# Design review: a nanobody against an Azospirillum lipocalin-like domain-containing protein

Target sequence: MTAARRCKVLGKWRLTEADQWDRAYLDLVEPAYIRFDEDGRSEMVFGALQADLGCETGVSIIFFDFEGNDEMTSIHGTGTAELAEDESLEVEISIHHGDEILIKAHRW

Starting nanobody (VHH): EVQLVESGGGLVQPGGSLTLSCAASGFTVSTSTMAWYRQAPGKKRELVAGISRYGGLYYMDSVKGRFTISRDNAKNSVYLQMNSLRAEDTAVYYCAAFVPLGGRLRLYWGQGTLVTVSS

Predicted complex (target, then binder):
Amino acid sequence: MTAARRCKVLGKWRLTEADQWDRAYLDLVEPAYIRFDEDGRSEMVFGALQADLGCETGVSIIFFDFEGNDEMTSIHGTGTAELAEDESLEVEISIHHGDEILIKAHRW
Amino acid sequence: EVQLVESGGGLVQPGGSLTLSCAASGFTVSTSTMAWYRQAPGKKRELVAGISRYGGLYYMDSVKGRFTISRDNAKNSVYLQMNSLRAEDTAVYYCAAFVPLGGRLRLYWGQGTLVTVSS
Repeated sequence: MTAARRCKVLGKWRLTEADQWDRAYLDLVEPAYIRFDEDGRSEMVFGALQADLGCETGVSIIFFDFEGNDEMTSIHGTGTAELAEDESLEVEISIHHGDEILIKAHRW
Repeated sequence: EVQLVESGGGLVQPGGSLTLSCAASGFTVSTSTMAWYRQAPGKKRELVAGISRYGGLYYMDSVKGRFTISRDNAKNSVYLQMNSLRAEDTAVYYCAAFVPLGGRLRLYWGQGTLVTVSS
């Protein structure tokens, strides 16, 4: 294994802006977040969506797939999370048979 | 219009090498996170390697030291150099990109290129 730094994307992030949704929708059920755990369960919650994440952790980026629910509907998809220059997080999500969403976040 | 076109697949013996190419049009590869995925018959699609817009890298464990992802901005292309190929690497390989054009994010997939590793 090559020597690698601990990924800076790990931890909990408050999702604050999305390219398609306002803050009220993001926080529809609870304050929206994404959490990347090295040894635990990674998950995300926004709108009426709640999902568990399967993560592939690189040096400065996480690729992930997800399974969960949007209200009563099962959903799944793929995404990425990468630190931006201003230390915010950019999250790219594609919901299978659904929308692609760009979300900005800050550490929480 | 965004397109991703993979090429370079084929039949190769175990231990051999192939280079896969993903030619992109409609966006600039240097501004997007790009990845190679693969899918064998009856199996889930799995992430093989990725390269972020800042050059951050990811490789799945089974390909580390054997595969190299790279980007050539002049040719607007991404490559996957595959060395020491094994039968388990047999799959259709797909190039994927998250592209934020016109303030709207889209995930694009190529059509795939078949790699067969067999005696």

The site lies mostly across the target's β-strands. Target Ile61, Phe63, Gly79, Thr80 and Leu102 offer packing surface among the acidic side chains of target Glu56, Glu82, Glu90, Glu92 and Glu100. The nanobody meets it with all three CDRs and framework Leu47.

Numbering is sequential along each chain, and residues belong to the binder unless marked as the target's. All structures and binding effects are computed, and none has been tested by experiment.

## CDR3 and the base of CDR2

Think of p.Leu105Val as a predicted upgrade to binding over the starting design. In CDR3, Leu105 lies against target Glu92, Glu100, Ile101 and Leu102. The shorter valine keeps only target Glu92, while neighboring Arg106 gains packing against target Glu100. These contacts do not readily explain the improvement, but the mutant becomes the current lead.

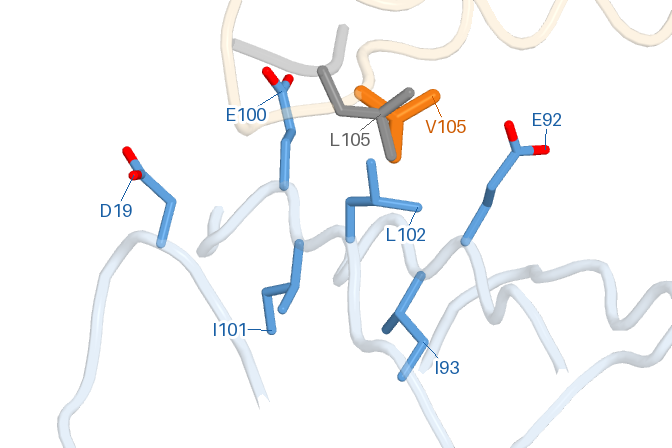
Close-up of p.Leu105Val, with the old side chain gray, the new one orange, and target residues including Glu92, Glu100, Ile101 and Leu102 blue. Throughout, dashed lines are the polar contacts of just the one model drawn; the text counts only contacts that most of the models share.

The binder is changed by p.Gly50Ala, and what follows is a large predicted impairment. Gly50, at the base of CDR2, just grazes target Phe63, and with alanine there is no reliable model of the complex. There may be too little room for even a methyl group, so glycine stays.

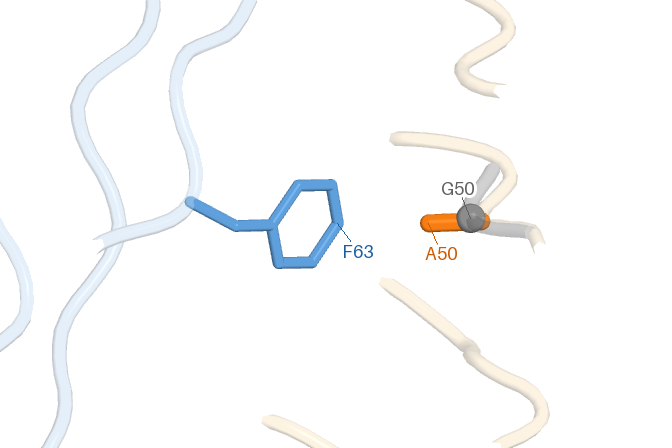
The p.Gly50Ala mutant overlaid on the current lead's pose, beside target Phe63.

The p.Phe98Arg form is predicted to grip the target far less tightly. In CDR3, Phe98 covers target Thr78, Gly79, Thr80 and Glu92. Arginine retains target Gly79 and Thr80 and hydrogen-bonds to target Ser94, which loses its contact with Leu107. A flexible, charged chain seems a poor replacement for a ring here, despite the acidic surroundings.

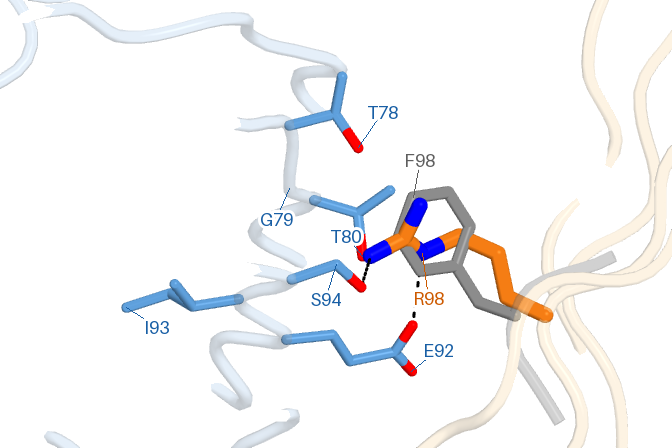
The p.Phe98Arg substitution with target Thr78, Gly79, Thr80, Glu92 and Ser94.

With p.Pro100Ile and p.Val105Leu together, the modeled complex is likely tighter than with the current lead. Pro100 has no lasting target contact, whereas isoleucine reaches target Leu102. Restored Leu105 regains target Glu100, Ile101 and Leu102. Phe98 also picks up target Ser94, while packing is lost between Tyr54 and target Ala84 and between Arg106 and target Glu100.

This mutant becomes the current lead. It differs from the start only by Ile100, so its advantage over the start belongs to that residue, plausibly through the added hydrophobic contact.

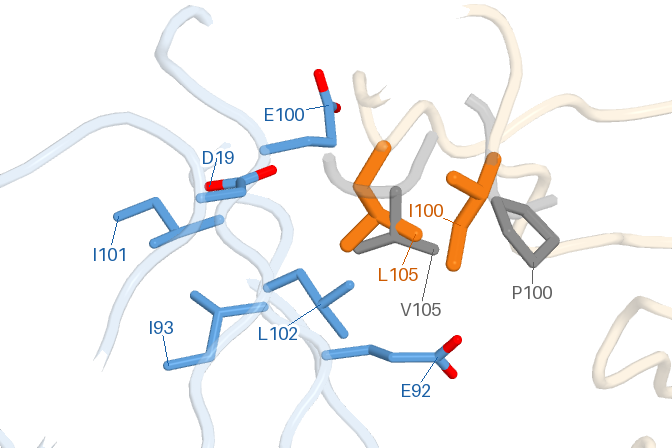
The p.Pro100Ile and p.Val105Leu substitutions with target Glu92, Glu100, Ile101 and Leu102.

One would expect the p.Phe98Leu mutant to bind far more weakly than the current lead. Phe98 spans target Thr78 to Thr80 and Glu92 to Ser94, and with leucine the binder cannot be placed with confidence. Hydrophobicity alone appears insufficient: a flat ring probably fits better over target Gly79, where no side chain covers the strand.

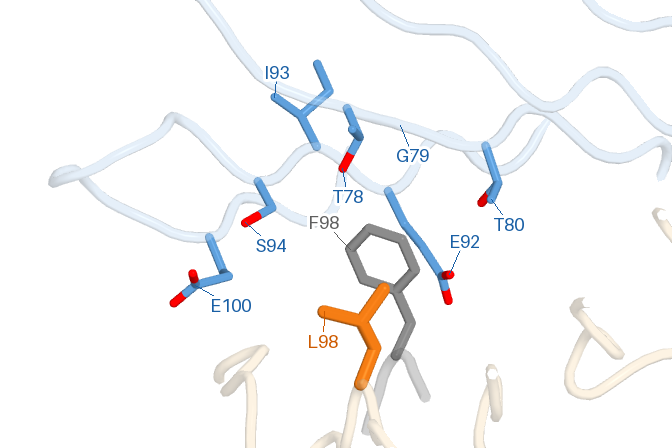
The p.Phe98Leu substitution with target Thr78 to Thr80 and Glu92 to Ser94.

## CDR1 and CDR2 around target Phe63 and Glu82

Here is what p.Ala35Gln does to this binder: it lowers predicted affinity. Ala35 in CDR1 only brushes target Phe63, and glutamine adds just a glancing contact with target Thr80. Thr33 trades packing on target Phe63 for a hydrogen bond to target Glu92. Target Glu56 loses its packing with Leu47 and its hydrogen bond with Tyr58, and ends up near the like-charged Asp61. The longer side chain may shift this whole edge of the interface.

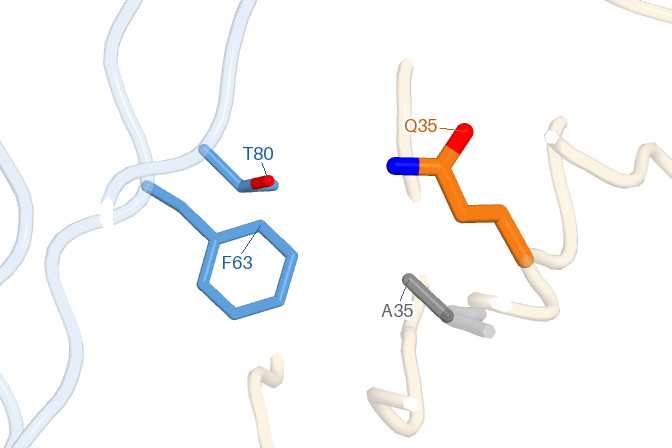
The p.Ala35Gln substitution with target Phe63 and Thr80.

Think of p.Ser52Lys as a major downgrade to predicted binding. Ser52 in CDR2 hydrogen-bonds to target Glu82. Lysine could in principle pair with that acid, yet the mutant finds no convincing binding position. Its length probably crowds the loop against the target.

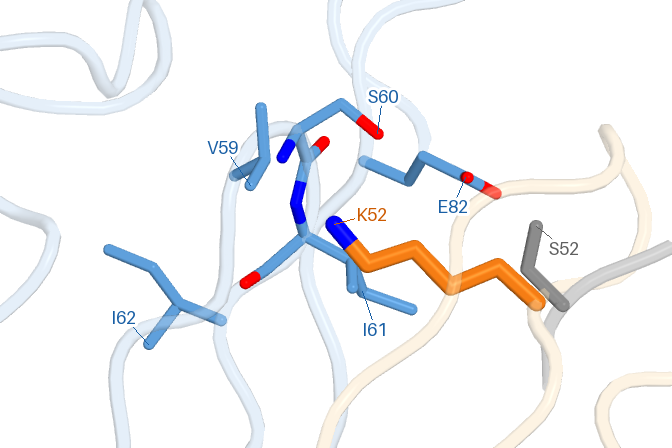
The p.Ser52Lys mutant overlaid on the current lead's pose, with target Val59, Ser60, Ile61, Ile62 and Glu82.

The binder is changed by p.Gly50Glu and p.Arg104Leu, and a severe impairment of computed binding follows. Gly50 lightly touches target Phe63, as Arg104 does target Asp19 and Gln20, and the mutant yields no dependable complex. Neither substitution is tested alone, although the alanine result makes crowding at position 50 a reasonable suspicion.

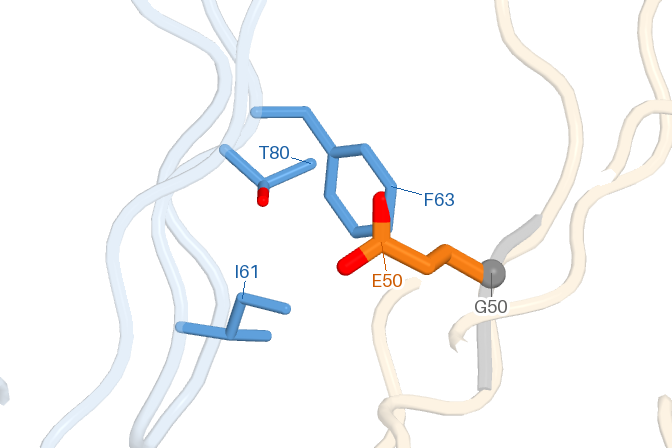
The p.Gly50Glu substitution overlaid on the current lead's pose, with target Ile61, Phe63 and Thr80.

The p.Tyr54Arg form is expected to grip the target about as tightly as the current lead. Tyr54 in CDR2 rests against target Glu82 and Glu90, hydrogen-bonding to the latter. Arginine lies along target Glu82 and Ala84 and forms a salt bridge with target Glu90, while Thr33 gains a hydrogen bond to target Glu92. The exchange appears even, and tyrosine stays.

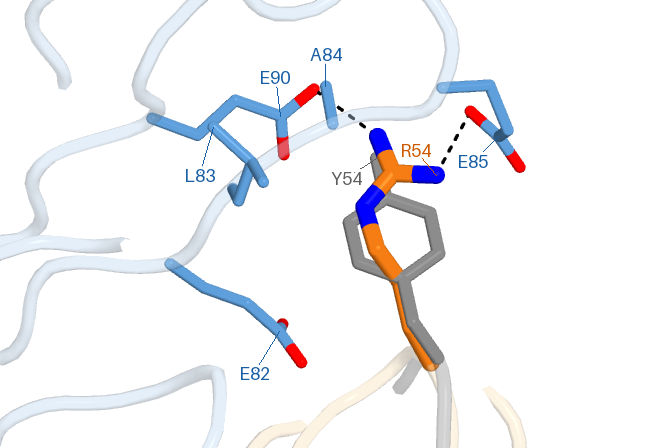
The p.Tyr54Arg substitution with target Glu82, Ala84 and Glu90.

## The CDRs along target Glu90 to Leu102

The modeled complex bearing p.Tyr54Arg and p.Leu105Asn is likely much looser than with the current lead. Tyr54 normally meets target Glu82 and Glu90, and Leu105 meets target Glu92 and Glu100 to Leu102, but the mutant's placement is too uncertain to assign contacts. Since p.Tyr54Arg alone is neutral, asparagine is the likely cause, perhaps because its amide is costly to bury.

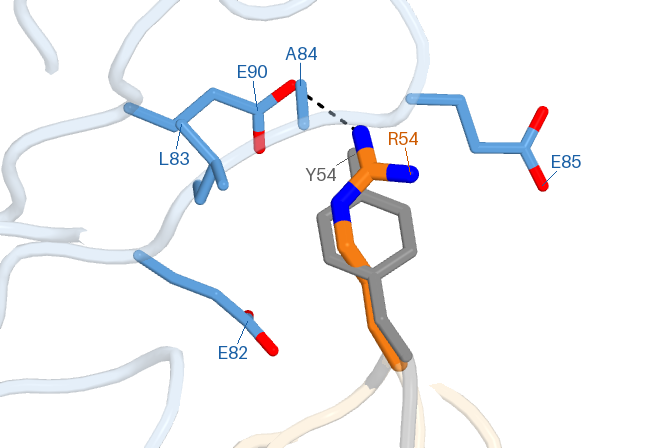
The p.Tyr54Arg substitution in this mutant, with target Glu82, Ala84 and Glu90.

One would expect the p.Leu107Thr mutant to bind more weakly than the current lead. Leu107 in CDR3 sits against target Ser94. Threonine touches and hydrogen-bonds to target Ser94 and Glu100, also bonding to the latter through its backbone. However, Arg53 loses its salt bridge to target Glu90, Phe98 loses target Ser94, and Leu105 loses target Leu102. The new hydrogen bonds apparently do not repay these wider losses.

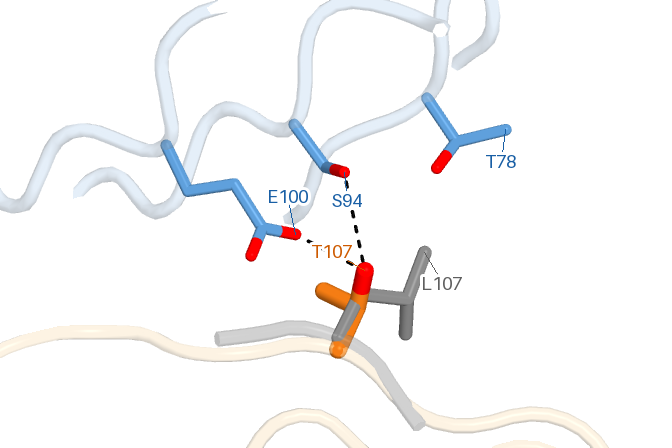
The p.Leu107Thr substitution with target Thr78, Ser94 and Glu100.

Here is what p.Thr33Val and p.Phe98Tyr do together: they leave predicted affinity about unchanged. Valine keeps Thr33's contact with target Phe63 and adds target Ile61. Tyrosine stays over target Gly79, Thr80 and Glu92, and hydrogen-bonds to target Thr78 and the backbone of target Gly79. It gives up packing on target Thr78, Ile93 and Ser94, and Leu105 loses target Ile101. The result fits a preference for a ring at 98, though the substitutions could offset each other. Neither is carried forward.

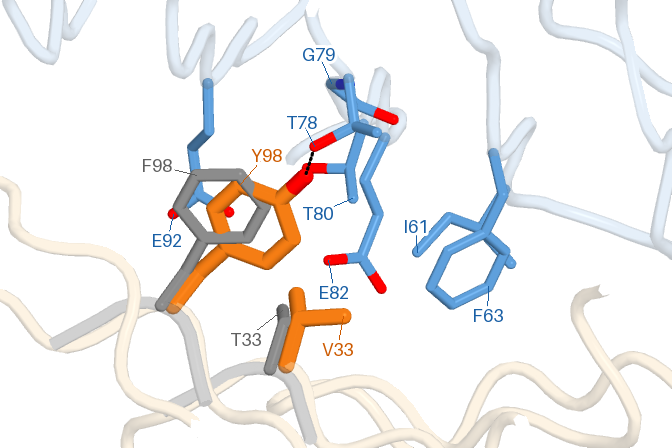
The p.Thr33Val and p.Phe98Tyr substitutions with target Ile61, Phe63, Thr78, Gly79, Thr80 and Glu92.

## The CDR3 tip

Think of p.Gly103Gln as neutral for predicted binding. Glycine and glutamine both merely skim target Asp19, so the added side chain seems to find little to engage. The current lead stands.

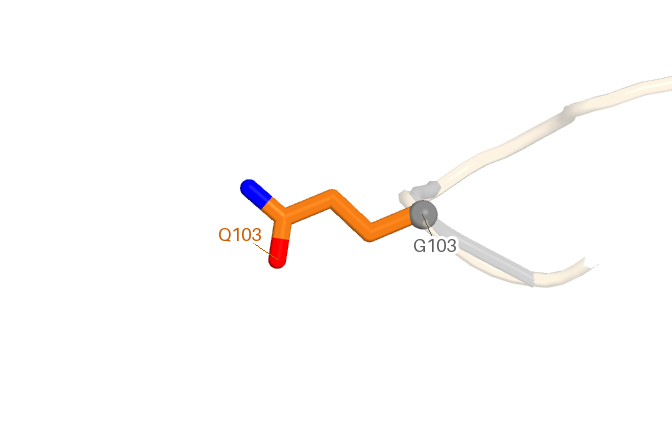
The p.Gly103Gln substitution, with no target residue near enough to draw.

The binder is changed by p.Leu105Gln, and what follows is a steep loss of predicted binding. Leucine lies across target Glu92, Glu100, Ile101 and Leu102, whereas glutamine gives no trustworthy bound structure. Alongside valine and asparagine, this suggests that position 105 needs a nonpolar side chain, which can pack even against the carbon stems of glutamates.

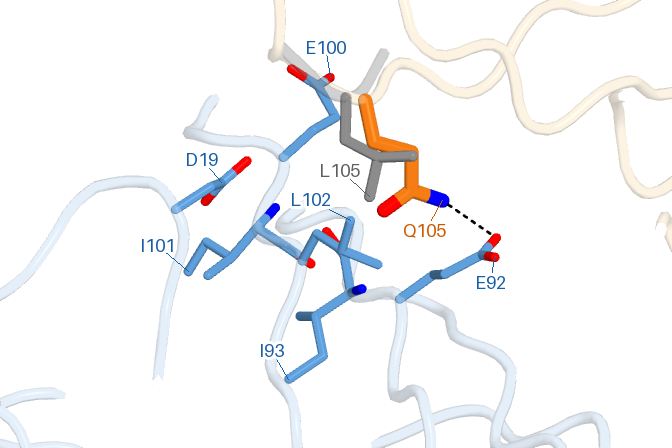
The p.Leu105Gln substitution with target Glu92, Glu100, Ile101 and Leu102.

The p.Gly103Asn form is modeled to hold the target about as tightly as the current lead. Like glycine, asparagine makes only marginal contact with target Asp19. The position appears tolerant, and glycine is retained.

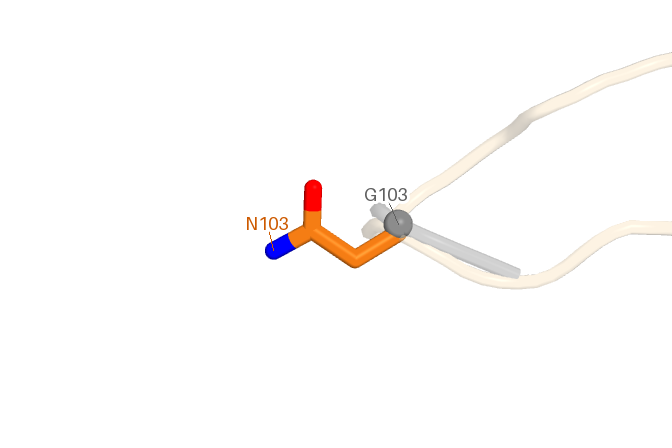
The p.Gly103Asn substitution, with no target residue close enough to show.

## The CDR2 turn

The modeled complex bearing p.Ser52Gly is likely tighter than with the current lead. Glycine gives up serine's hydrogen bond to target Glu82 and only grazes target Ile61 and Glu82. In return, the backbones of Arg53 and Tyr54 hydrogen-bond to target Glu82, and Thr33 bonds to target Glu92. Removing the side chain probably lets the turn close around the carboxylate, which would also fit the lysine result. This mutant becomes the current lead.

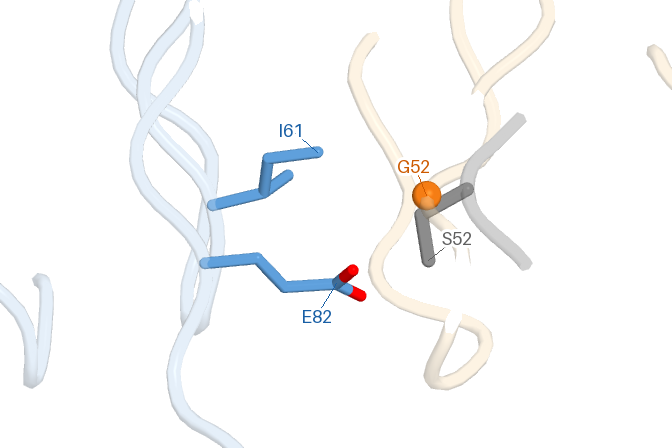
The p.Ser52Gly substitution with target Ile61 and Glu82.

One would expect p.Tyr54Arg, now alongside Gly52, to bind about as tightly as the current lead. Both residues touch target Glu82 and Ala84 and make the backbone hydrogen bond to target Glu82. At target Glu90, a salt bridge replaces tyrosine's packing and hydrogen bond, apparently another even trade. Tyrosine stays.

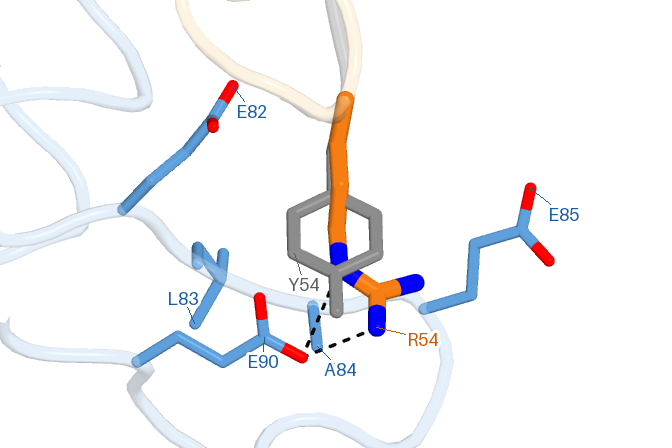
The p.Tyr54Arg substitution with target Glu82, Leu83, Ala84, Glu85 and Glu90.

## The whole interface

The best design carries p.Ser52Gly and p.Pro100Ile. Its interface is confidently modeled, and it is predicted to bind far better than the start.

Final sequence: EVQLVESGGGLVQPGGSLTLSCAASGFTVSTSTMAWYRQAPGKKRELVAGIGRYGGLYYMDSVKGRFTISRDNAKNSVYLQMNSLRAEDTAVYYCAAFVILGGRLRLYWGQGTLVTVSS

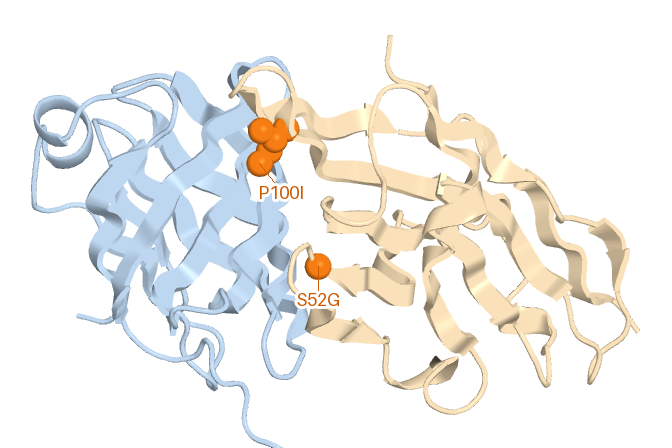
The final complex, with the target pale blue, the binder pale orange, and side chains that differ from the start as orange spheres.

The predictions favor a CDR3 that lays hydrophobic side chains across the strands: an aromatic ring at 98 over target Gly79 and Thr80, isoleucine at 100 against target Leu102, leucine or valine at 105, and leucine at 107. In CDR2 they favor glycine at 50 and 52, with the backbone from Arg53 to Gly56 hydrogen-bonding to target Glu82. Position 54 accepts tyrosine or arginine, and 103 accepts glycine, glutamine or asparagine.

In the model, Arg53 pairs with target Glu90 and Glu92, Arg106 pairs with target Glu100, and Leu47 and Tyr58 cover target Glu56 and Phe63, though none of these positions is varied here.

The predictions argue against added bulk at 35, 50 or 52, loss of the ring at 98, and polar replacements at 105 or 107. Acidic as this site is, none of the added positive charges improves predicted binding, so shape and packing appear to come first.